# Tuning a nanobody against a VOC domain-containing protein

The target, a VOC domain-containing protein: MSVRRVVPDLQSDALEENRTFYGLLGFEEVMNLGWVMTLASPANPTAQLTFMTHDKTAPVTPDMSIEVDDVDTVHAALLAAGAEIVRPLRDEEWGVRRFFVKDPNDRVVNVLSHRAPPREAVNEATNEAKNEVDES

The starting nanobody, numbered sequentially rather than by an antibody scheme: QVQLVESGGGLVQAGGSLRLSCAASGSISNFFLMGWYRQAPGKQRELVATITRGGSRYYADSVKGRFTISRDNAKNTVYLQMNSLKPEDTAVYYCRHYSSTIFGRYDYWGQGTQVTVSS

Modelled complex:
């Protein structure tokens, strides 16, 4: 059970201005859906910021998103500790499994894991499959 | 439904050059990060070079000044120009196409192409 990424979720109506400002710090745009924009460091792509006008995918906007390797285990641990779940654990259409929880300071934390990608997307790009290319 | 196909590997004399290509097949969006990794026998896979969609480049110290990464976003293709090759560059080279946000992750690896540098 480990944390893989922490992403601040920053409310903003000024997405282009933030792209320019954080661009001077070295960030580049990874994603922009009009209402949400993600910037990432080229040198460290897990260093990301998300800007959104509002969260169109949930009834409450999170303050931060934390990617973990096993969201189900983390969910069970937080339930056992009595944490307040404010959005139940579920699979989203875009391939993320997540829940929202309040931390001790009432911040809303989006806790997520990426579901296994489509079979052909992640499949067996393993060392064992690599050797067949050399025989061409 | 996405496959990455490397080409351009082979046997080359020390001091020589090779150009690797990696093309993505299938219907695929712009990836934020494309790159090359290599693995010599008995060693861990190591990062060689990456390039972002915006053109920012990173190189491992062992290849700086000798290798150049580039990409063609319209073709979803990444290239590695390898100059001044050394025997220690001998490895299987793998390309990778990667993008990950809190709204999705795509991580594809090629099957690898052998590069052998003789002294």
């Amino acid at each position: 059970m480990s944390v893989r990424r922490v992403v601040p979720d920053l409310q903003s109506d000024a997405l282009e201005e933030n792209r320019t400002f954080y661009g001077l710090l070295g960030f580049e745009e990874v994603m922009n859906l009009g209402w949400v924009m993600t910037l990432a460091s080229p040198a460290n792509p897990t260093a990301q910021l998300t800007f959104m006008t509002h969260d169109k995918t949930a009834p409450v906007t999170p303050d931060m998103s934390i990617e973990v390797d096993d969201v189900d285990t983390v969910h069970a641990a937080l339930l056992a500790a009595g944490a307040e779940i404010v959005r139940p654990l579920r699979d989203e259409e875009w391939g993320v499994r997540r829940f929202f929880v309040k931390d001790p300071n009432d911040r809303v934390v989006n806790v997520l894991s990426h579901r296994a990608p489509p079979r052909e997307a992640v499949n067996e790009a393993t060392n064992e499959a690599k050797n067949e290319v050399d025989e061409s | 439904q996405v496959q990455l196909v490397e080409s351009g590997g082979g046997l080359v004399q020390a001091g020589g050059s090779l150009r690797l290509s990696c093309a993505a097949s299938g219907s695929i969006s712009n990836f934020f990060l494309m790159g090359w990794y290599r693995q010599a026998p008995g060693k861990q896979r190591e990062l060689v070079a990456t390039i972002t969609r915006g053109g920012s480049r990173y190189y491992a110290d062992s290849v700086k000044g000798r290798f150049t990464i580039s990409r063609d976003n319209a073709k979803n293709t990444v290239y590695l120009q390898m100059n001044s090759l050394k025997p220690e560059d001998t490895a299987v080279y793998y390309c990778r196409h990667y993008s990950s946000t809190i709204f999705g992750r795509y991580d594809y690896w090629g099957q690898g192409t052998q590069v052998t540098v003789s002294s």

Every structure and outcome here is a computed prediction, not a laboratory measurement.

## 1. F32M and D107V

Phe32, in the binder's CDR1, packs against the target's Glu28, Val30, Ala40 and Pro42, while Asp107 in CDR3 has no steady partner. Could you tell me whether F32M and D107V improve predicted affinity?

Result: No, it drops sharply, so the starting design remains the running best. No reliable pose emerges. Flexible methionine may replace the flat ring poorly, though either change could be responsible.

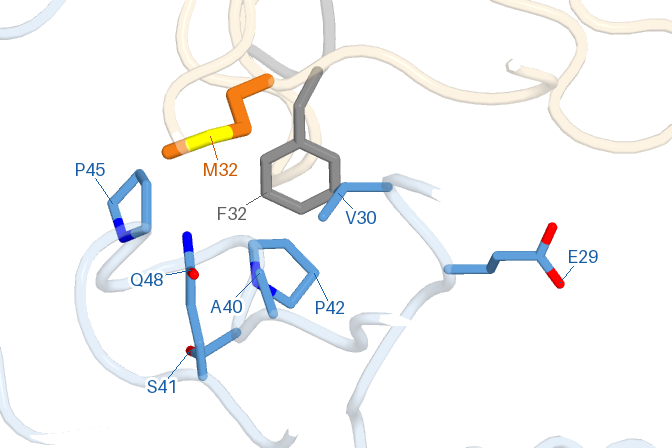
F32M (old side chain gray, new orange) near the target's Val30, Ala40 and Pro42 (blue). These views use one predicted model apiece and draw its polar contacts as dashes; the discussion ignores those that don't recur across predictions.

## 2. S56Y, T101Y and F103L

Ser56 in CDR2 hydrogen-bonds to the target's Glu28. In CDR3, Thr101 rests on the target's Val30 and Thr38, and Phe103 on its Met31, Trp35 and Trp94. If you tried S56Y, T101Y and F103L, what would you anticipate?

Result: A decline in predicted binding, with an uncertain pose. The tyrosines may crowd their sites, or leucine may underfill an aromatic one.

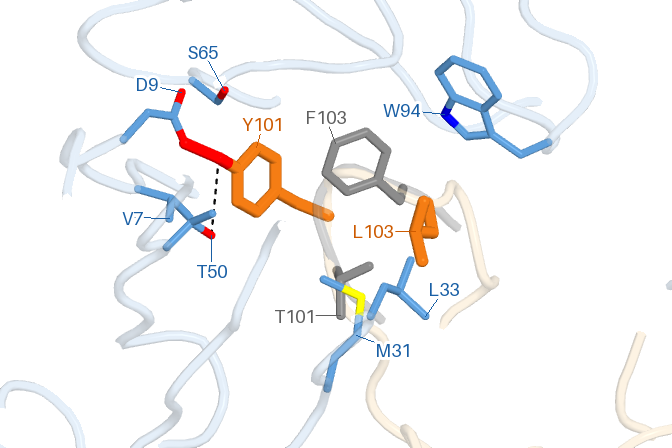
T101Y and F103L with the target's Met31, Thr50 and Trp94.

## 3. L33Y and S56T

Leu33 in CDR1 only grazes the target's Pro45, while Ser56 contacts its Glu28 and Pro42. How's predicted binding affected by L33Y and S56T?

Result: Very positively, and this mutant becomes the running best. In a shifted pose, Tyr33 hydrogen-bonds to the target's Ser41 backbone and packs against Pro42 and Pro45. The binder's Tyr98 also reaches Pro45. Aromatic rings stack well on prolines, and Thr56 simply keeps serine's contacts, so Tyr33 is the likelier contributor.

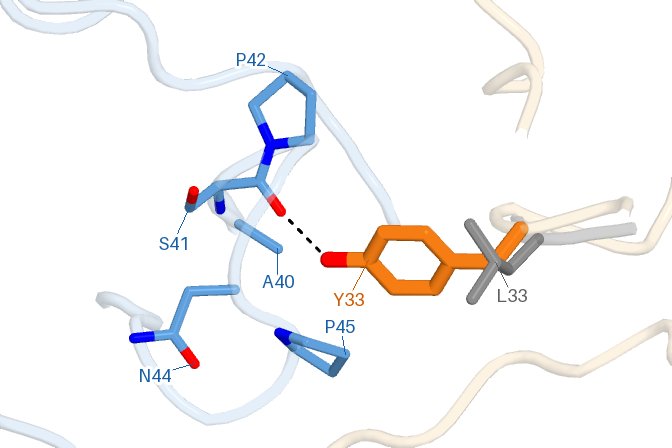
L33Y beside the target's Ser41, Pro42 and Pro45.

## 4. Y33I and G104R

Tyr33 holds the target's Ser41–Pro45 loop, and Gly104 in CDR3 brushes its Trp94, Val96 and His114. Do Y33I and G104R improve predicted affinity?

Result: No, it drops. Ile33 still meets the prolines but cannot make the hydrogen bond, a plausible cost. Arg104 adds bulk with little contact.

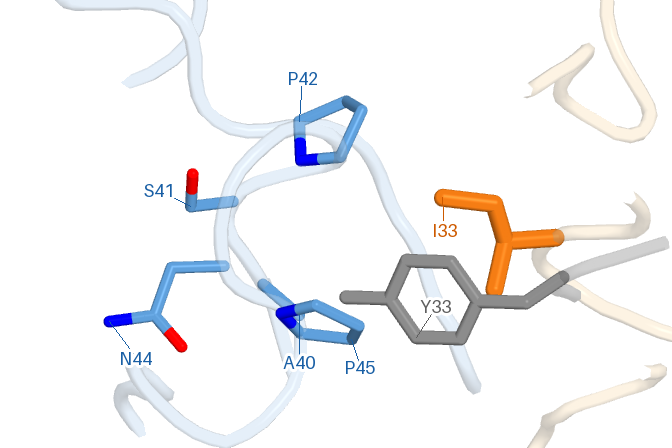
Y33I beside the target's Ser41, Pro42 and Pro45.

## 5. Y33Q and G104N

Again, Tyr33 lies on the target's prolines and Gly104 makes only light contact. What would you expect from Y33Q and G104N?

Result: A decline in modelled binding. Gln33 hydrogen-bonds to the target's Pro42 backbone but loses the packing, and Asn104 adds little. Position 33 may need both ring and hydroxyl, although losing glycine could also matter.

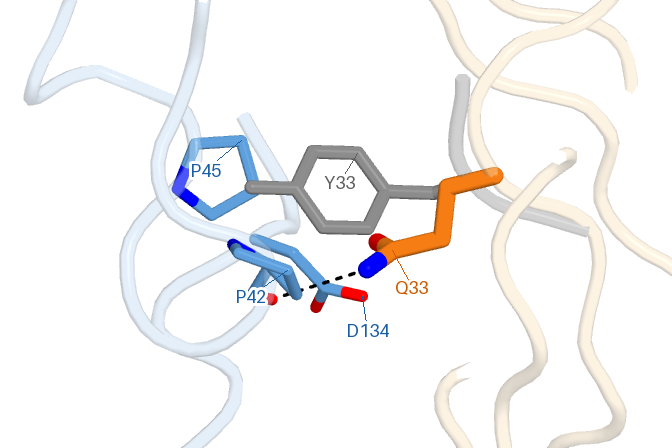
Y33Q near the target's Pro42 and Pro45, with the old binder laid onto the new pose.

## 6. Y33R, I102V and Y106R

Tyr33 sits on the target's proline loop. In CDR3, Ile102 packs against the target's Val7, Ser65 and Leu112, and Tyr106 against its Arg119. How's predicted binding affected by Y33R, I102V and Y106R?

Result: Very negatively. Val102 keeps its partners, but Arg33 hardly reaches the prolines and Arg106 has no stable contact. The binder's Arg53 also loses its hydrogen bonds, so several losses probably combine.

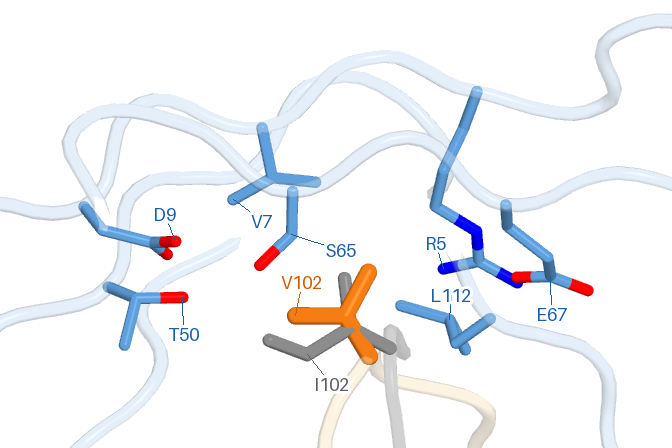
I102V among the target's Val7, Ser65 and Leu112.

## 7. T101W, G104Y and Y106T

Thr101's backbone hydrogen-bonds to the target's His114, which Gly104 skims, and Tyr106 leans on the target's Arg119. Would T101W, G104Y and Y106T raise predicted affinity?

Result: No, it falls steeply, leaving no trustworthy pose. Large rings at 101 and 104 may keep CDR3 from fitting.

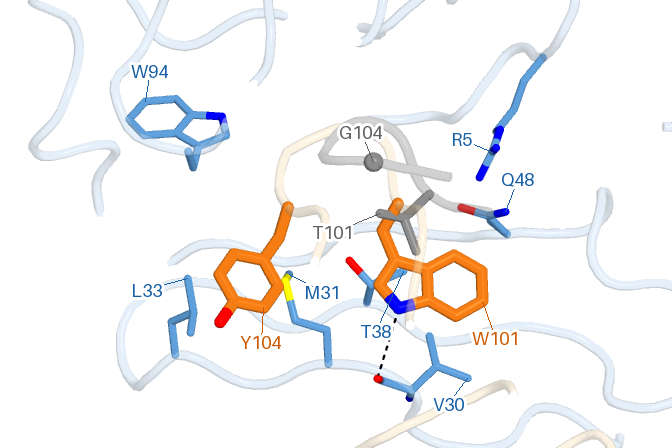
T101W and G104Y with the target's Val30, Thr38 and Trp94.

## 8. F32Y and R105S

Phe32 packs against the target's Glu28 and Val30. Arg105 in CDR3 touches the target's His114, close to its like-charged Arg4. If you tried F32Y and R105S, what would you anticipate?

Result: A decline in predicted binding. Tyr32 gains a hydrogen bond to Glu28 and Ser105 removes the repulsion, both seemingly helpful. However, the pose shifts and the binder's Tyr98 leaves the target's Pro45. The contacts offer no clear explanation.

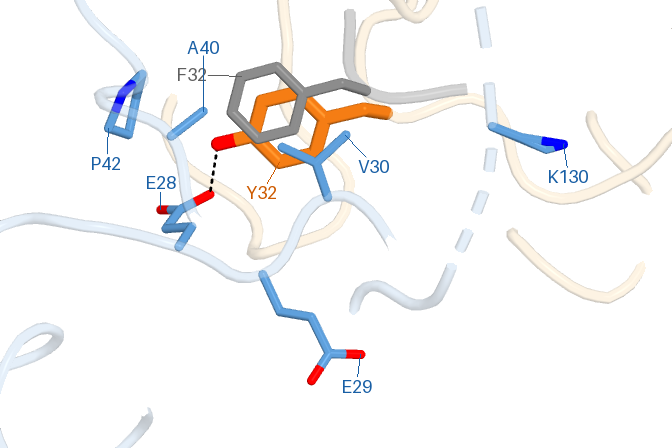
F32Y near the target's Glu28 and Val30, with the old binder laid onto the new pose.

## 9. Y33L and S100T

Tyr33 bonds to the target's Ser41 backbone, and Ser100 in CDR3 hydrogen-bonds to its Arg5 and Gln48. How's predicted binding affected by Y33L and S100T?

Result: Very negatively. Leu33 retains only the target's Pro45, while Thr100 trades hydrogen bonding with Arg5 for packing against Arg5 and His114. Losing Tyr33 is again a likely cause.

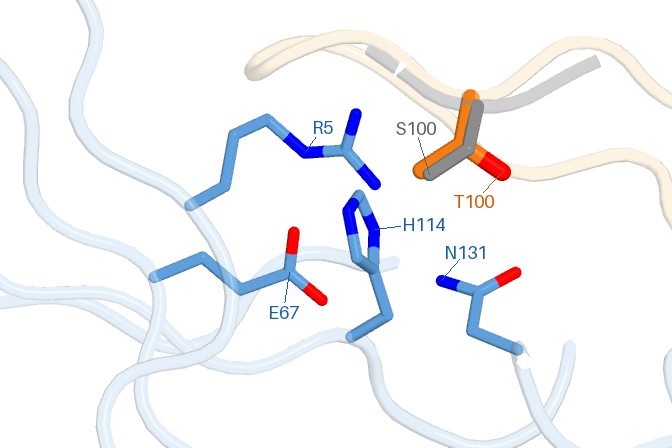
S100T with the target's Arg5, Glu67 and His114.

## 10. S99T, R105M and Y106D

In CDR3, Ser99 grazes the target's Val30, Arg105 sits near its Arg4, and Tyr106 touches its Arg119. Can you say whether S99T, R105M and Y106D improve predicted affinity?

Result: Yes, it improves, making this mutant the running best. Met105 keeps the target's His114 contact without the positive charge, Thr99 remains peripheral, and Asp106 has no steady partner. A less positive loop may suit the target's nearby arginines, though removing Arg105 was not enough in mutant 8.

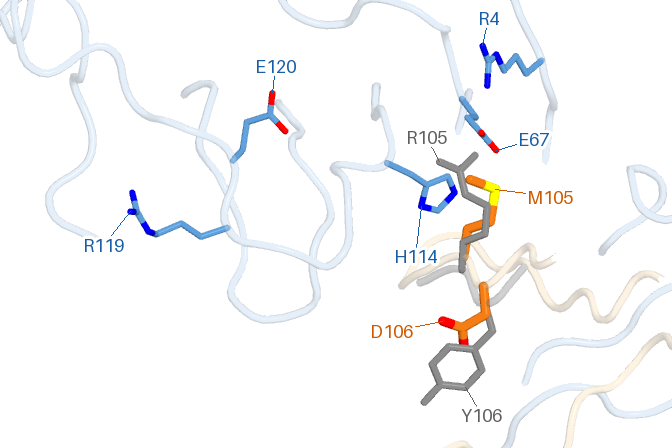
R105M and Y106D near the target's Arg4, His114 and Arg119.

## 11. F32H, T52H and T56V

Phe32 packs against the target's Glu28 and Val30, while Thr52 and Thr56 in CDR2 hydrogen-bond to that glutamate. What would you expect from F32H, T52H and T56V?

Result: A steep decline in computed binding, with no dependable pose. Removing the threonine hydroxyls may leave Glu28 poorly partnered.

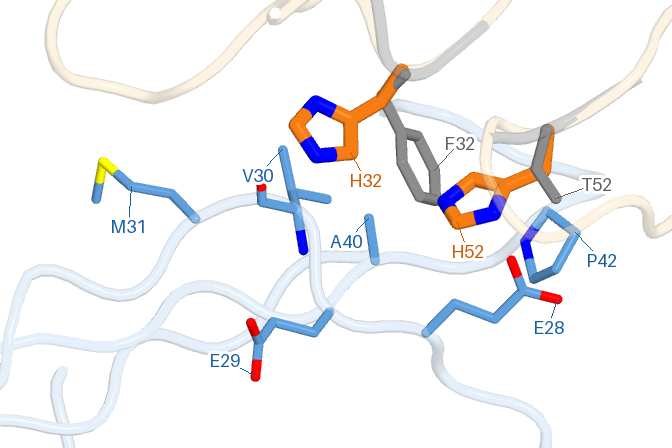
F32H and T52H near the target's Glu28, Val30 and Pro42, with the mutant laid onto the earlier design's pose.

## 12. Y98F and S100I

Tyr98 in CDR3 rests on the target's Pro45, and Ser100 hydrogen-bonds to its Arg5 and Gln48. How's predicted binding affected by Y98F and S100I?

Result: Positively, and both changes join the running best. Phe98 keeps the proline contact. Ile100 retains the backbone bond to Gln48 and packs against the target's Arg5 and His114, perhaps covering their nonpolar surfaces. Thr100 had the same partners in mutant 9, which points further to Y33L as that mutant's problem.

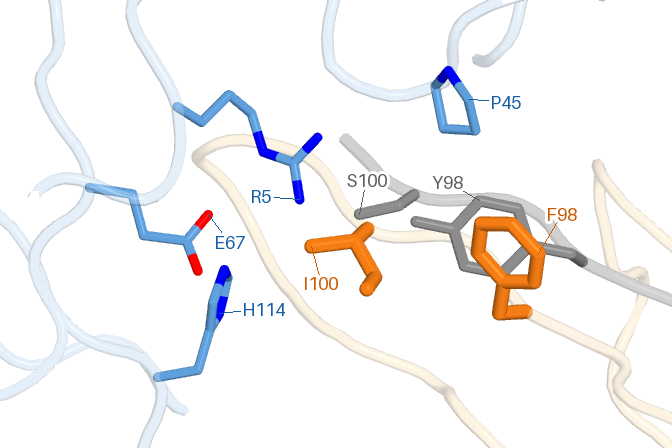
S100I and Y98F with the target's Arg5, Pro45 and His114.

## 13. R53M and I100E

Arg53 in CDR2 hydrogen-bonds to the target's Val30 backbone, and Ile100 lies against its Arg5 and His114. Do R53M and I100E improve predicted affinity?

Result: No, it drops sharply. Glu100 forms a salt bridge with Arg5 but approaches the target's Glu67, whose repulsion may offset the gain. Met53 has no lasting contact, and the binder's Phe98 leaves the target's Pro45.

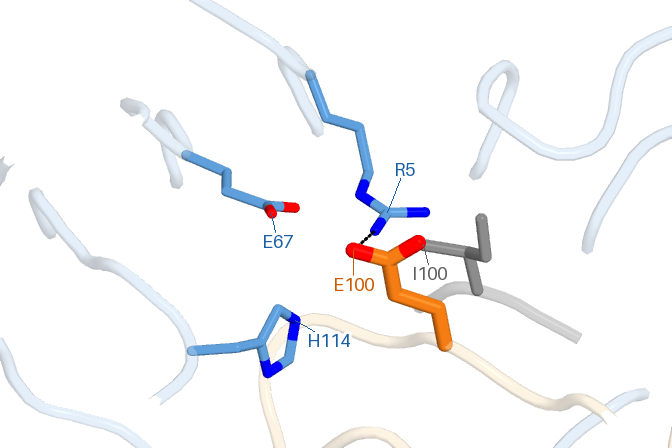
I100E with the target's Arg5, Glu67 and His114.

## 14. Y33L and I100D

Tyr33 spans the target's Pro42 and Pro45, and Ile100 covers its Arg5 and His114. If you tried Y33L and I100D, what would you anticipate?

Result: A large decline in predicted binding. Asp100 makes salt bridges with the target's Arg4 and Arg5 but also nears Glu67. Leu33 only skims Pro45, and the binder's Phe98 loses it. Either change could account for the fall.

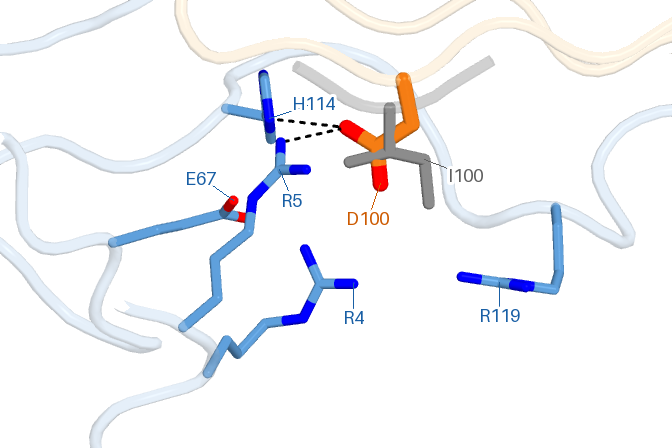
I100D among the target's Arg4, Arg5, Glu67 and His114.

## 15. S29G, Y33A and T99R

Ser29 in CDR1 brushes the target's Glu132, Tyr33 holds its proline loop, and Thr99 grazes its Val30. How's predicted binding affected by S29G, Y33A and T99R?

Result: Very negatively, and the binder adopts a different pose. Ala33 touches only the target's Pro45, Gly29 makes faint contact, and Arg99 finds no stable partner. Losing the tyrosine may remove an anchor.

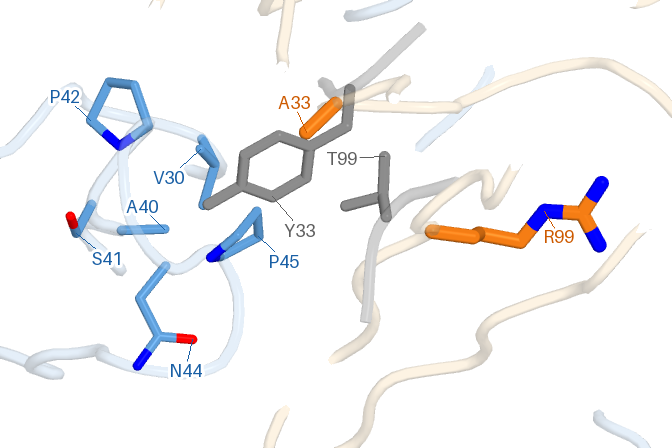
Y33A and T99R near the target's Val30, Pro42 and Pro45.

## 16. S27L and R53M

Ser27 in CDR1 has no steady contact, while Arg53 bonds to the target's Val30 backbone. Would S27L and R53M improve predicted affinity?

Result: No, it drops. Neither new residue engages the target consistently, so Arg53's lost hydrogen bond is the likelier cause.

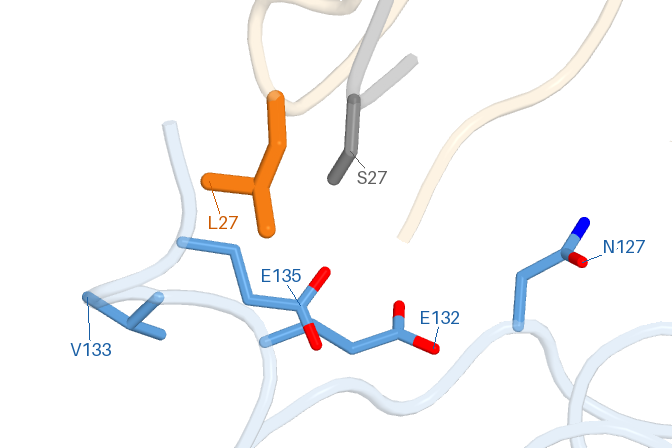
S27L near the target's Asn127, Glu132 and Val133.

## What this target wants

The overall best is mutant 12, carrying L33Y, S56T, Y98F, S99T, S100I, R105M and Y106D. Its interface is confidently modelled, and its predicted binding is far better than the starting design's.

Final sequence: QVQLVESGGGLVQAGGSLRLSCAASGSISNFFYMGWYRQAPGKQRELVATITRGGTRYYADSVKGRFTISRDNAKNTVYLQMNSLKPEDTAVYYCRHFTITIFGMDDYWGQGTQVTVSS

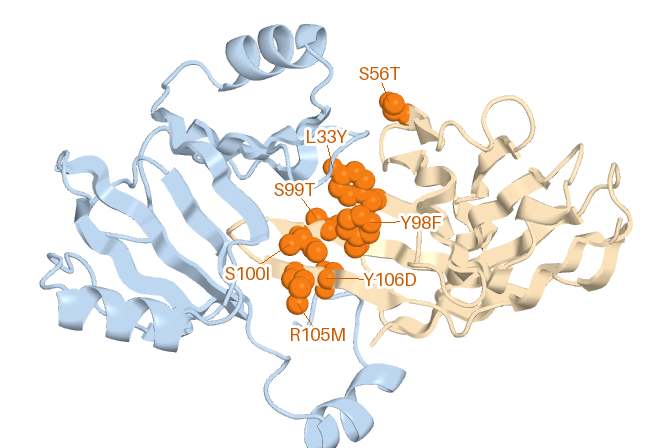
The final complex, with the target pale blue, the binder pale orange and changed side chains as orange spheres.

Since the changes came in groups, each position's role is inferred. The predictions most consistently favor tyrosine at binder position 33, where it packs on the target's prolines and bonds to the Ser41 backbone. They also favor Phe32 against the target's Val30, small hydroxyl side chains at 52 and 56 for its Glu28, and Arg53 for its Val30 backbone.

In CDR3, they favor an aromatic at 98 on the target's Pro45, nonpolar Ile100 and Met105 by its His114, and compact Thr101 and Gly104. Hydrophobic Ile102 and Phe103 stay against the target's Val7–Leu112 surface and its tryptophans, respectively.

The predictions argue against replacing Tyr33, adding bulk at 101 or 104, and placing an acid at 100, where a salt bridge to the target's Arg5 comes with Glu67 close by.